Designing a nanobody against a YokE-like PH domain

The target is a YokE-like PH domain-containing protein from Methanimicrococcus, and the sequence used may be just one domain of it. The site spans an exposed strand and a neighboring helix, with both hydrophobic and charged side chains.

Target sequence: MEDILIDVRKKLSEKGFIQNDLLTWGMKREASISLNRENVFFGIKDGEFMILPFTDFNTVLYDQVKYYKKGEVEIKFLSFFGTFKITFKNGSKKKSTKYGLLAGREDIKEIILVFYD

Starting nanobody: DVQLVESGGGLVNPGGSLRLSCAASGRSLRTDEVGWFRQAPGKEREFVVAIFVGVVSEDAVSLEGRFTISRDNAKNTVYLQINSLRPEDTAVYYCASRDYRSSSYYFGVDGVDYWGQGTLVTVSS

Computed backbone of the complex, before any changes:
Amino acid sequence: MEDILIDVRKKLSEKGFIQNDLLTWGMKREASISLNRENVFFGIKDGEFMILPFTDFNTVLYDQVKYYKKGEVEIKFLSFFGTFKITFKNGSKKKSTKYGLLAGREDIKEIILVFYD
Amino acid sequence: DVQLVESGGGLVNPGGSLRLSCAASGRSLRTDEVGWFRQAPGKEREFVVAIFVGVVSEDAVSLEGRFTISRDNAKNTVYLQINSLRPEDTAVYYCASRDYRSSSYYFGVDGVDYWGQGTLVTVSS
């Protein structure tokens, strides 16, 4: 099976954004009927969960990368649709965002394993 | 040999609560995807809720948050807390597990590696 993320994994690993060559492509989804095309990569580095926005594989928004420690986010599967819900905790405020997974789907489970173990 | 053994089922009044247990032997559940399914008479087995490491699924929308999964890794045991029981919750409840390296995001009946024998929950009508 062809891995659409092969070159992106290499590039991000060489640039030091991820470890273990683990990378997943997700798309941010609205709670409303309309869908936004906000692409992100999910990865792991030094035990921290990475979210890295991009517009296409050649246009990665490196200055917007975020790394989260355990306790800063809560991740839930929405089992019916292959969707994650991530709740971001910023002091007293909480914000939830849903992401649909498009590629590197096996990697997200290993990313979660590394993040929480 | 891998064995999942459910317990805690029984007869309960509407509005009551039950806690089901699923004890595993022959395999650690720590890194498995572990879930609860149920099968009412005359119906297909359906997903209820699942856990993977530090991530919990939402229960099915029709269950309105009444079903909560948790685990105790030291006892190699997963629990299902059922609150506000209704007659339509009457079913055999099954513990299920699978290796996390499955390529599927959906934890459905077809993807299960190990099933328990089930425990019957009866809610009086």

All structures and binding changes here are computed, not measured. Residues are numbered sequentially along each chain, without an antibody numbering scheme. Replacements are always in the nanobody, mostly in its binding loops, CDR1, CDR2 and CDR3. Each design is made from and compared with the reference, the best design so far, which begins as the starting nanobody.

Q: What happens with Arg30 to Asn and Glu33 to Tyr in CDR1, plus Val55 to Gln in CDR2?

A: The design underperforms badly in silico and is dropped. In the reference, Arg30 and Glu33 form salt bridges with target Asp117 and Lys109, while Val55 nestles among target Ile75, Lys76, Phe77, Ile112 and Tyr116. The replacements remove both charges and bring a polar amide to a largely hydrophobic patch. No reliable pose emerges, and any of them could be responsible.

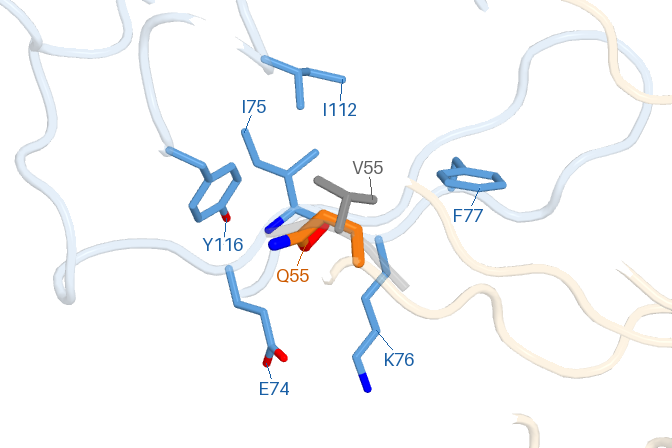
Val55 to Gln near target Ile75, Phe77, Ile112 and Tyr116, with the old side chain gray, the new one orange and target residues blue. Only one of the repeated predictions is pictured each time, with dashes for its possible hydrogen bonds; a bond that most other predictions lack is treated as absent in the text.

Q: How does Arg30 to Tyr fare alongside Ser102 to Asp and Tyr105 to Pro in CDR3?

A: Predicted binding is severely impaired, so the reference stays. Ser102 had a backbone hydrogen bond to target Lys109, and Tyr105 lay against target Gly82 and Arg105, hydrogen bonding to the latter's backbone. Proline lacks that reach and may distort the loop, while tyrosine at 30 cannot form a salt bridge. The new complex is too uncertain to separate these effects.

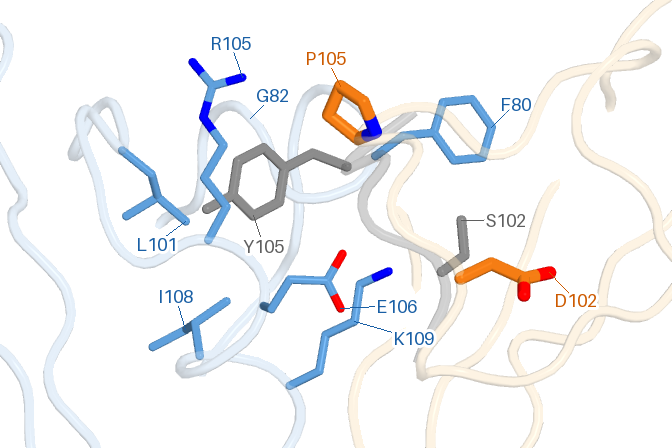
Tyr105 to Pro and Ser102 to Asp near target Gly82, Arg105 and Lys109.

Q: What does Ser57 to Thr in CDR2 do?

A: It outperforms the reference in silico and takes its place. Serine only grazed target Phe77, whereas threonine rests against both Phe77 and Ser79. Next door, nanobody Glu58 switches its salt bridge from target Lys85 to Lys76 and gains a backbone hydrogen bond with Ser79, though it loses its packing with Leu78. Nanobody Tyr100 also packs less against target Glu110. Threonine's extra methyl group and preference for extended backbone probably help CDR2 lie along the target strand.

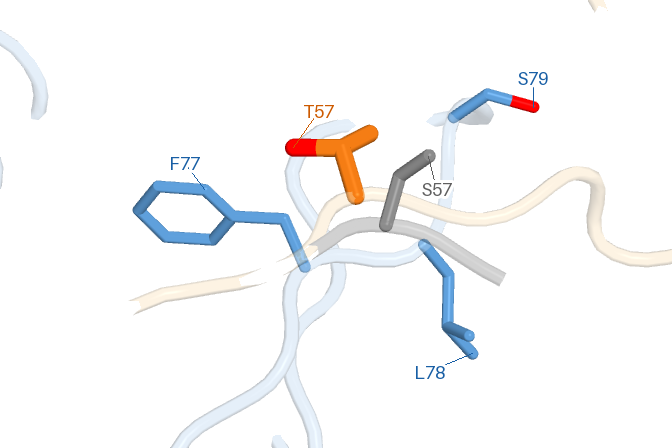
Ser57 to Thr beside target Phe77, Leu78 and Ser79.

Q: With Thr57 in place, what follows from Glu33 to Asn, Val56 to Ala and Ser102 to Asp?

A: The combination is predicted to impair binding greatly and is set aside, with no dependable pose. Asparagine cannot keep the salt bridge from Glu33 to target Lys109, a residue Ser102 now only brushes. Val56, in CDR2, pairs its backbone with target Phe77, and alanine may hold that strand-like shape less well. The individual effects are unknown.

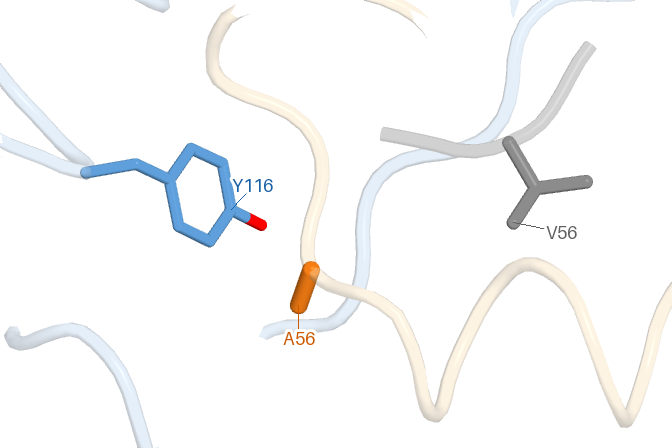
Val56 to Ala near target Tyr116, with the variant laid onto the earlier pose.

Q: What is the effect of Val55 to Asn alone?

A: It underperforms by a wide margin in silico and is not kept. Valine fits between the target's strand and helix, touching Ile75, Lys76, Phe77, Ile112 and Tyr116; with asparagine, the nanobody cannot be placed with confidence. Burying an amide there probably costs hydration without supplying hydrogen bond partners, which could also apply to the earlier glutamine.

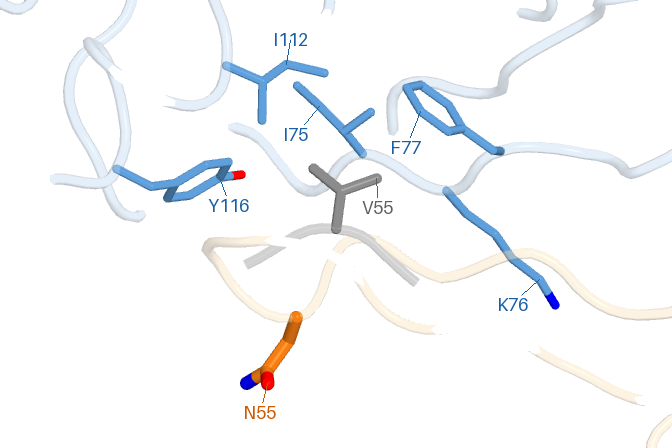
Val55 to Asn among target Ile75, Lys76, Phe77, Ile112 and Tyr116.

Q: How do Asp59 to Ser in CDR2 and Tyr100 to Asn and Tyr106 to Gly in CDR3 perform together?

A: They are predicted to improve binding, and all enter the reference. Positions 59 and 106 touch the target only lightly, before and after. Asn100 gives up tyrosine's hydrogen bonds to target Lys109 and Glu110 and its packing against Leu113. Meanwhile, nanobody Tyr105 leaves target Gly82 and gains Phe84 and Lys109, and Glu58 regains target Leu78, although Val55 and Thr57 loosen from target Phe77 and Ser79, respectively. Smaller CDR3 side chains may let Tyr105 settle better, but no one replacement can be credited.

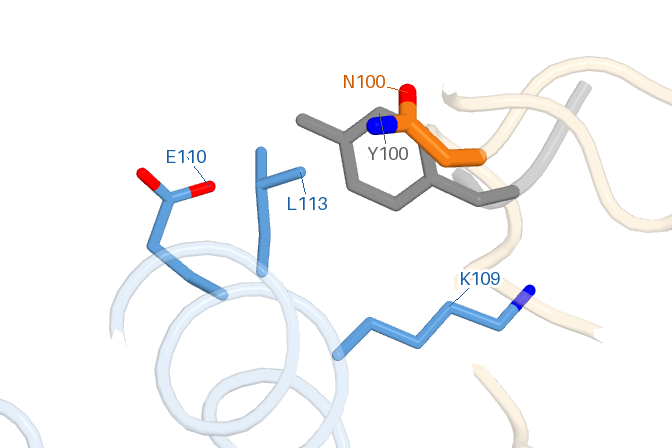
Tyr100 to Asn beside target Lys109, Glu110 and Leu113.

Q: What comes of Val56 to Arg?

A: Modelled binding is heavily impaired, and valine stays. No trustworthy pose remains to show the backbone pairing with target Phe77. Arginine has the same backbone groups, so that contact alone does not explain the result. A long, charged side chain may unsettle the shape of CDR2.

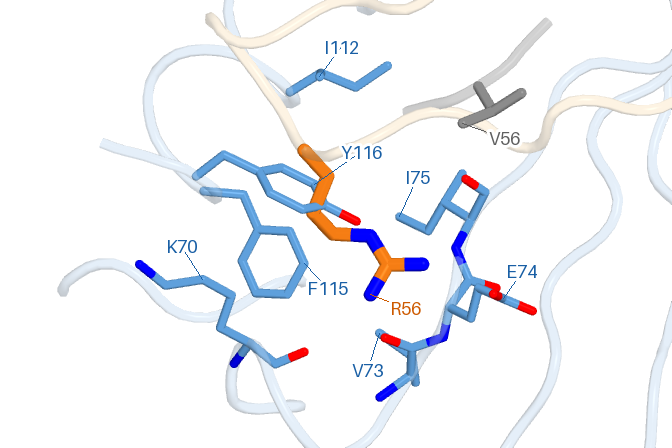
Val56 to Arg overlaid on the earlier pose, near target Lys70, Glu74, Ile75 and Tyr116.

Q: How does the design respond to Phe52 to Ile in CDR2?

A: In silico it underperforms sharply and is discarded. The phenylalanine ring lies against Lys109 and Ile112 on the target helix, while the isoleucine variant has no convincing placement. Hydrophobicity alone seems insufficient: a broad, flat ring probably covers this surface better than a smaller, branched chain.

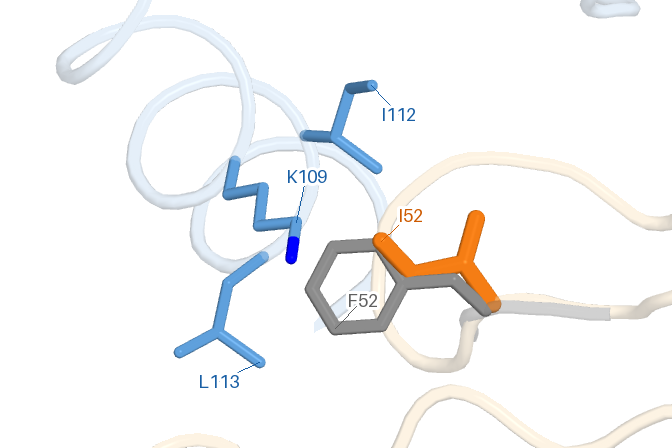
Phe52 to Ile on the earlier pose, beside target Lys109, Ile112 and Leu113.

Q: What about Val53 to Gly in CDR2, with Ser59 to Asp and Asn100 to Tyr?

A: A large impairment of binding is predicted, leaving the reference unchanged and the new pose unresolved. Ser59 and Asn100 made only glancing contacts, and their replacements restore starting residues that once allowed a defined complex. Suspicion therefore falls on glycine, which removes the side chain resting against target Tyr116, though this design does not isolate it.

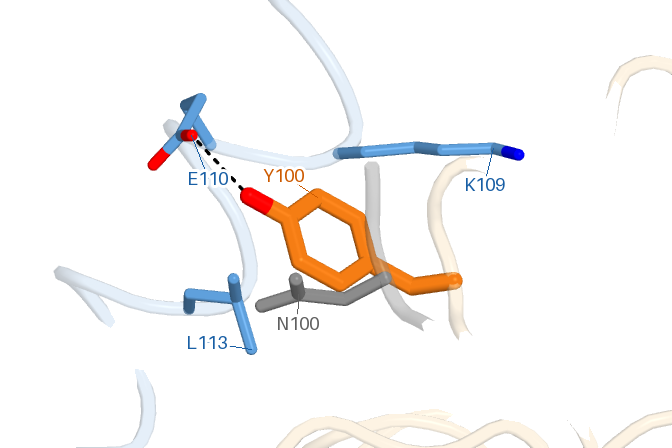
Asn100 to Tyr near target Lys109, Glu110 and Leu113.

Q: What results from Ser28 to Thr in CDR1, with Gly54 to Asn and Thr57 to Ser in CDR2?

A: This design strongly underperforms in silico and goes no further. Ser28 had no lasting target contact, and Gly54 skimmed target Ile75 and Tyr116, where a side chain might crowd the turn. Serine at 57 removes the methyl group that earlier helped packing against target Phe77. Without a credible pose, these remain possibilities.

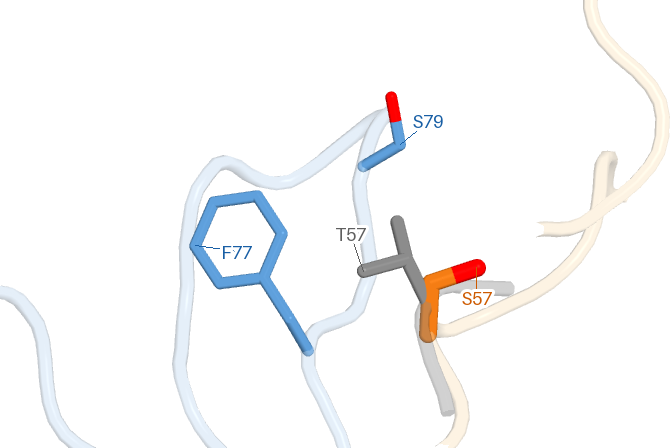
Thr57 to Ser superposed on the earlier pose, next to target Phe77 and Ser79.

Q: How do Val53 to Leu, Ser102 to Glu and Tyr105 to Phe compare with the reference?

A: They are predicted to impair binding substantially, and none is retained. Leucine changes the shape meeting target Tyr116, and glutamate adds charge at the edge of target Lys109. Phenylalanine keeps the ring that contacts target Phe77, Phe84, Lys109 and Ile112, but lacks the hydroxyl. The binding arrangement becomes uncertain, and the old contacts do not reveal why.

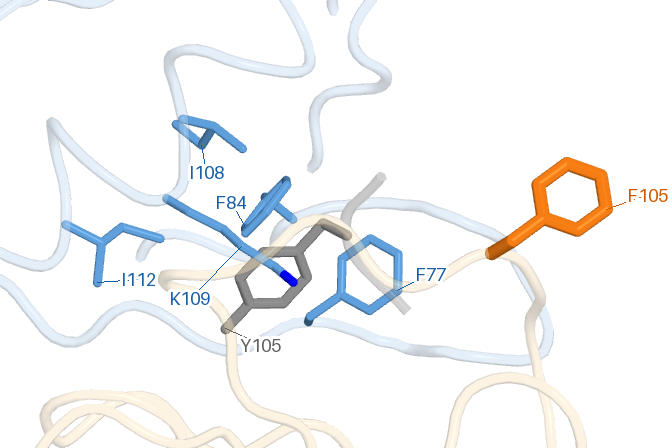
Tyr105 to Phe in the earlier pose, among target Phe77, Phe84, Lys109 and Ile112.

Q: What happens when Glu33 to Tyr, Val53 to Phe and Asn100 to Asp are combined?

A: The result underperforms drastically in silico and is rejected, with no well-defined complex. Tyrosine forfeits the salt bridge to target Lys109, phenylalanine may be too bulky against target Tyr116, and aspartate brings negative charge near target Glu110. Each is a plausible contributor.

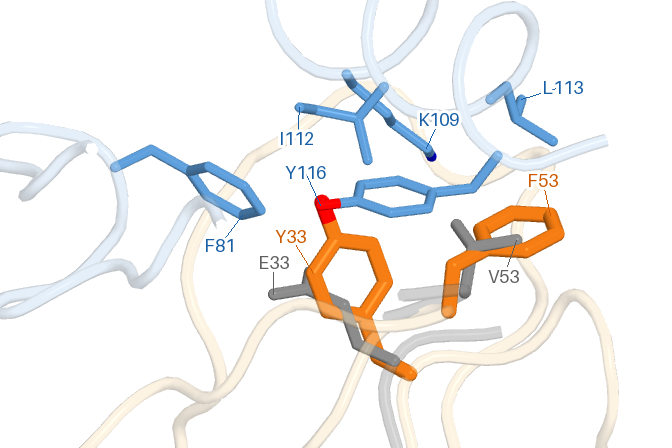
Val53 to Phe and Glu33 to Tyr near target Lys109, Ile112, Leu113 and Tyr116.

Q: What does Val56 to Lys do?

A: It is predicted to impair binding severely, so Val56 remains. As with arginine, the pose that paired this backbone with target Phe77 is no longer reliably found. Together they suggest that long, positive side chains suit this stretch of CDR2 poorly.

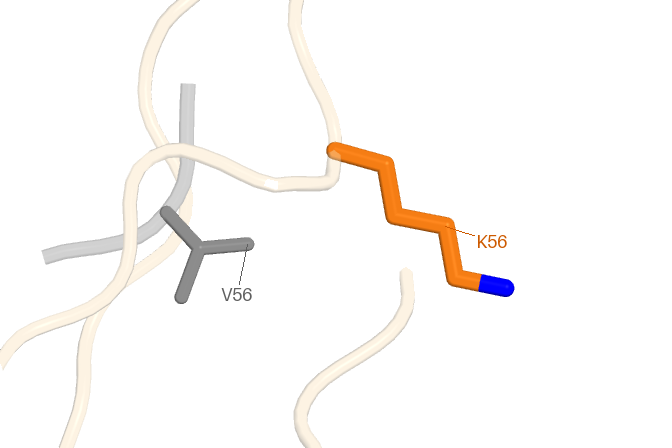
Val56 to Lys laid onto the earlier pose, with no target residue close enough to draw.

Q: How does CDR2 respond to Phe52 to Leu, Val56 to Asp and Glu58 to Leu?

A: The design underperforms greatly in silico and is not carried forward. Position 52 loses its ring against the target helix, and 56 gains a charged residue with little preference for strands. Glu58 had backbone hydrogen bonds with target Phe77 and Ser79, contact with Leu78 and a salt bridge to Lys76, the last impossible for leucine. No firm pose is available to apportion the loss.

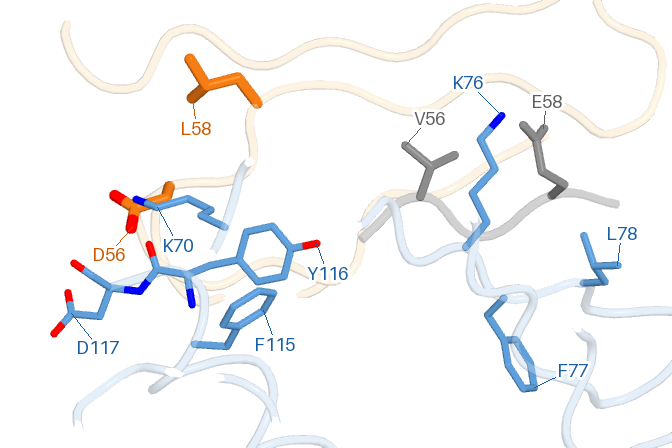
Glu58 to Leu and Val56 to Asp overlaid on the earlier pose, near target Lys76, Phe77, Leu78 and Tyr116.

Q: What is the outcome of Val56 to Thr, Thr57 to Ser and Tyr105 to Asp?

A: Predicted binding is much impaired, and the reference holds. Threonine keeps valine's branching but adds polarity where the backbone meets target Phe77, and serine offers that residue less surface. Aspartate puts a charge where the Tyr105 ring met target Phe77, Phe84 and Ile112. That looks costly, but the pose is indeterminate and the effects are mixed together.

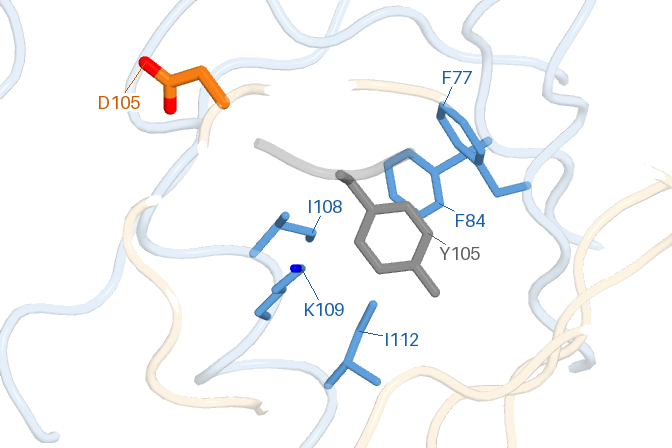
Tyr105 to Asp on the earlier pose, surrounded by target Phe77, Phe84, Ile108 and Ile112.

Q: What follows from Arg30 to Asp, Thr57 to Ile and, in CDR3, Ser103 to Trp?

A: The design underperforms by a large margin in silico and is dropped. Here there is a pose to inspect. Asp30 loses the salt bridge to target Asp117, while Ile57 still meets target Phe77. Ser103 had skirted target Arg105 and Glu106, but tryptophan reaches target Phe77, Phe84 and Ile112. Nanobody Tyr105 shifts from Phe77 toward target Arg105, and a backbone hydrogen bond to target Lys109 passes from Ser104 to Asn100. The lost salt bridge and competition between the rings may outweigh the new packing.

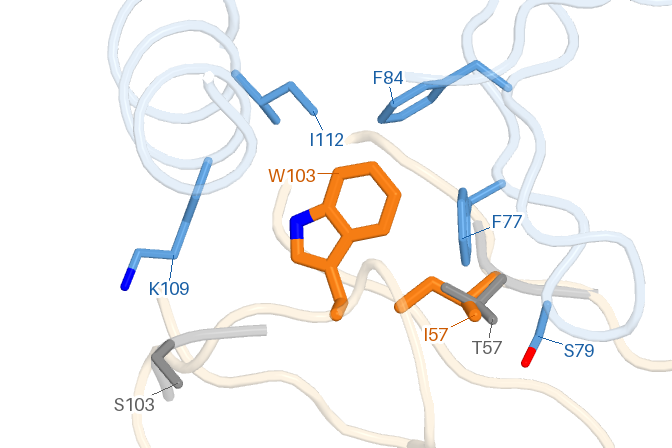
Ser103 to Trp and Thr57 to Ile near target Phe77, Phe84 and Ile112, with the old nanobody laid onto the new pose.

Q: How does Asn100 to Asp perform by itself?

A: It is predicted to impair binding markedly and is not adopted. Asparagine lightly touched target Lys109 and Leu113; aspartate yields no dependable pose. The side chains are nearly the same size, so charge is the likely cause, perhaps through repulsion from target Glu110.

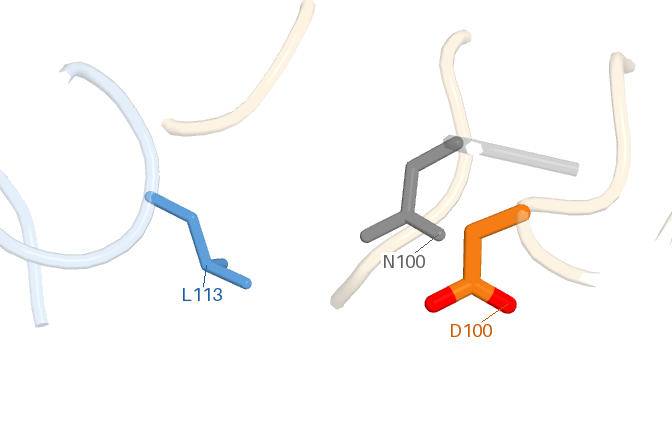
Asn100 to Asp superposed on the earlier pose, near target Leu113.

Q: What do Leu29 to Ile in CDR1, Val56 to Ile and Asn100 to Arg do together?

A: This design outperforms the reference in silico and replaces it. Position 29 has no persistent target contact either way, and Ile56, branched and hydrophobic like valine, preserves the backbone pairing with target Phe77. Where asparagine made only light contact, Arg100 forms a salt bridge with target Glu110, makes a backbone hydrogen bond to Lys109 and lies against Leu113. Nanobody Ser103 also gains a backbone hydrogen bond to target Lys109. The contacts point toward arginine, although it is not tested alone.

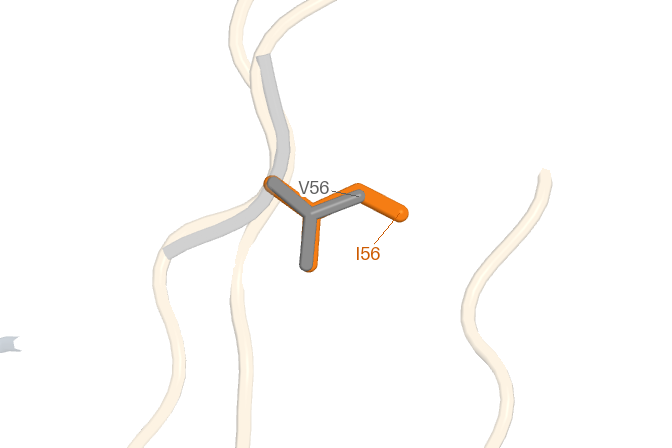
Val56 to Ile, with no target residue near enough to be shown.

That design is the best overall and far outperforms the starting nanobody in silico, with a confidently predicted interface. It carries Leu29 to Ile, Val56 to Ile, Ser57 to Thr, Asp59 to Ser, Tyr100 to Arg and Tyr106 to Gly.

Final nanobody: DVQLVESGGGLVNPGGSLRLSCAASGRSIRTDEVGWFRQAPGKEREFVVAIFVGVITESAVSLEGRFTISRDNAKNTVYLQINSLRPEDTAVYYCASRDRRSSSYGFGVDGVDYWGQGTLVTVSS

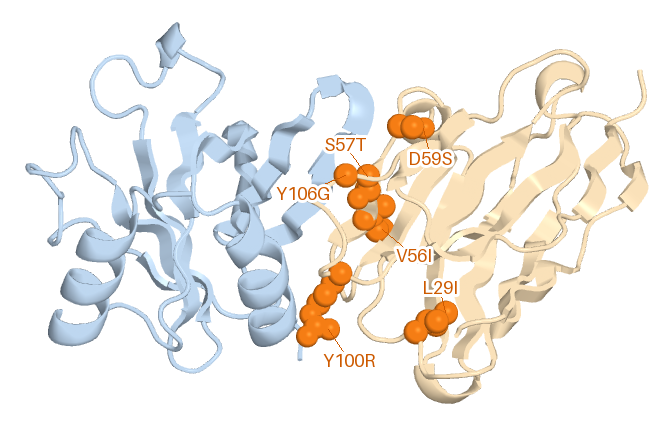
The final complex, with the target pale blue, the nanobody pale orange and side chains that differ from the start as orange spheres.

The predictions favor a CDR2 that pairs its backbone with the target at Phe77 and Ser79. That stretch is best served by a branched hydrophobic residue at 56, threonine at 57 and glutamate at 58 facing target Lys76. Beside it, they favor an aromatic ring at 52 and compact hydrophobic side chains at 53 and 55, covering target Ile75, Ile112, Leu113 and Tyr116. In CDR3, Tyr105 fills the patch around target Phe77, Phe84 and Ile108.

Around this core, the favored design matches charges: Arg30 with target Asp117, Glu33 with target Lys109 and Arg100 with target Glu110. Single replacements argue most clearly against asparagine at 55, arginine or lysine at 56, isoleucine at 52 and aspartate at 100. Disturbing positions 30, 33, 53, 58 or 105 also looks unfavorable in the predictions, though that evidence comes only from combined replacements.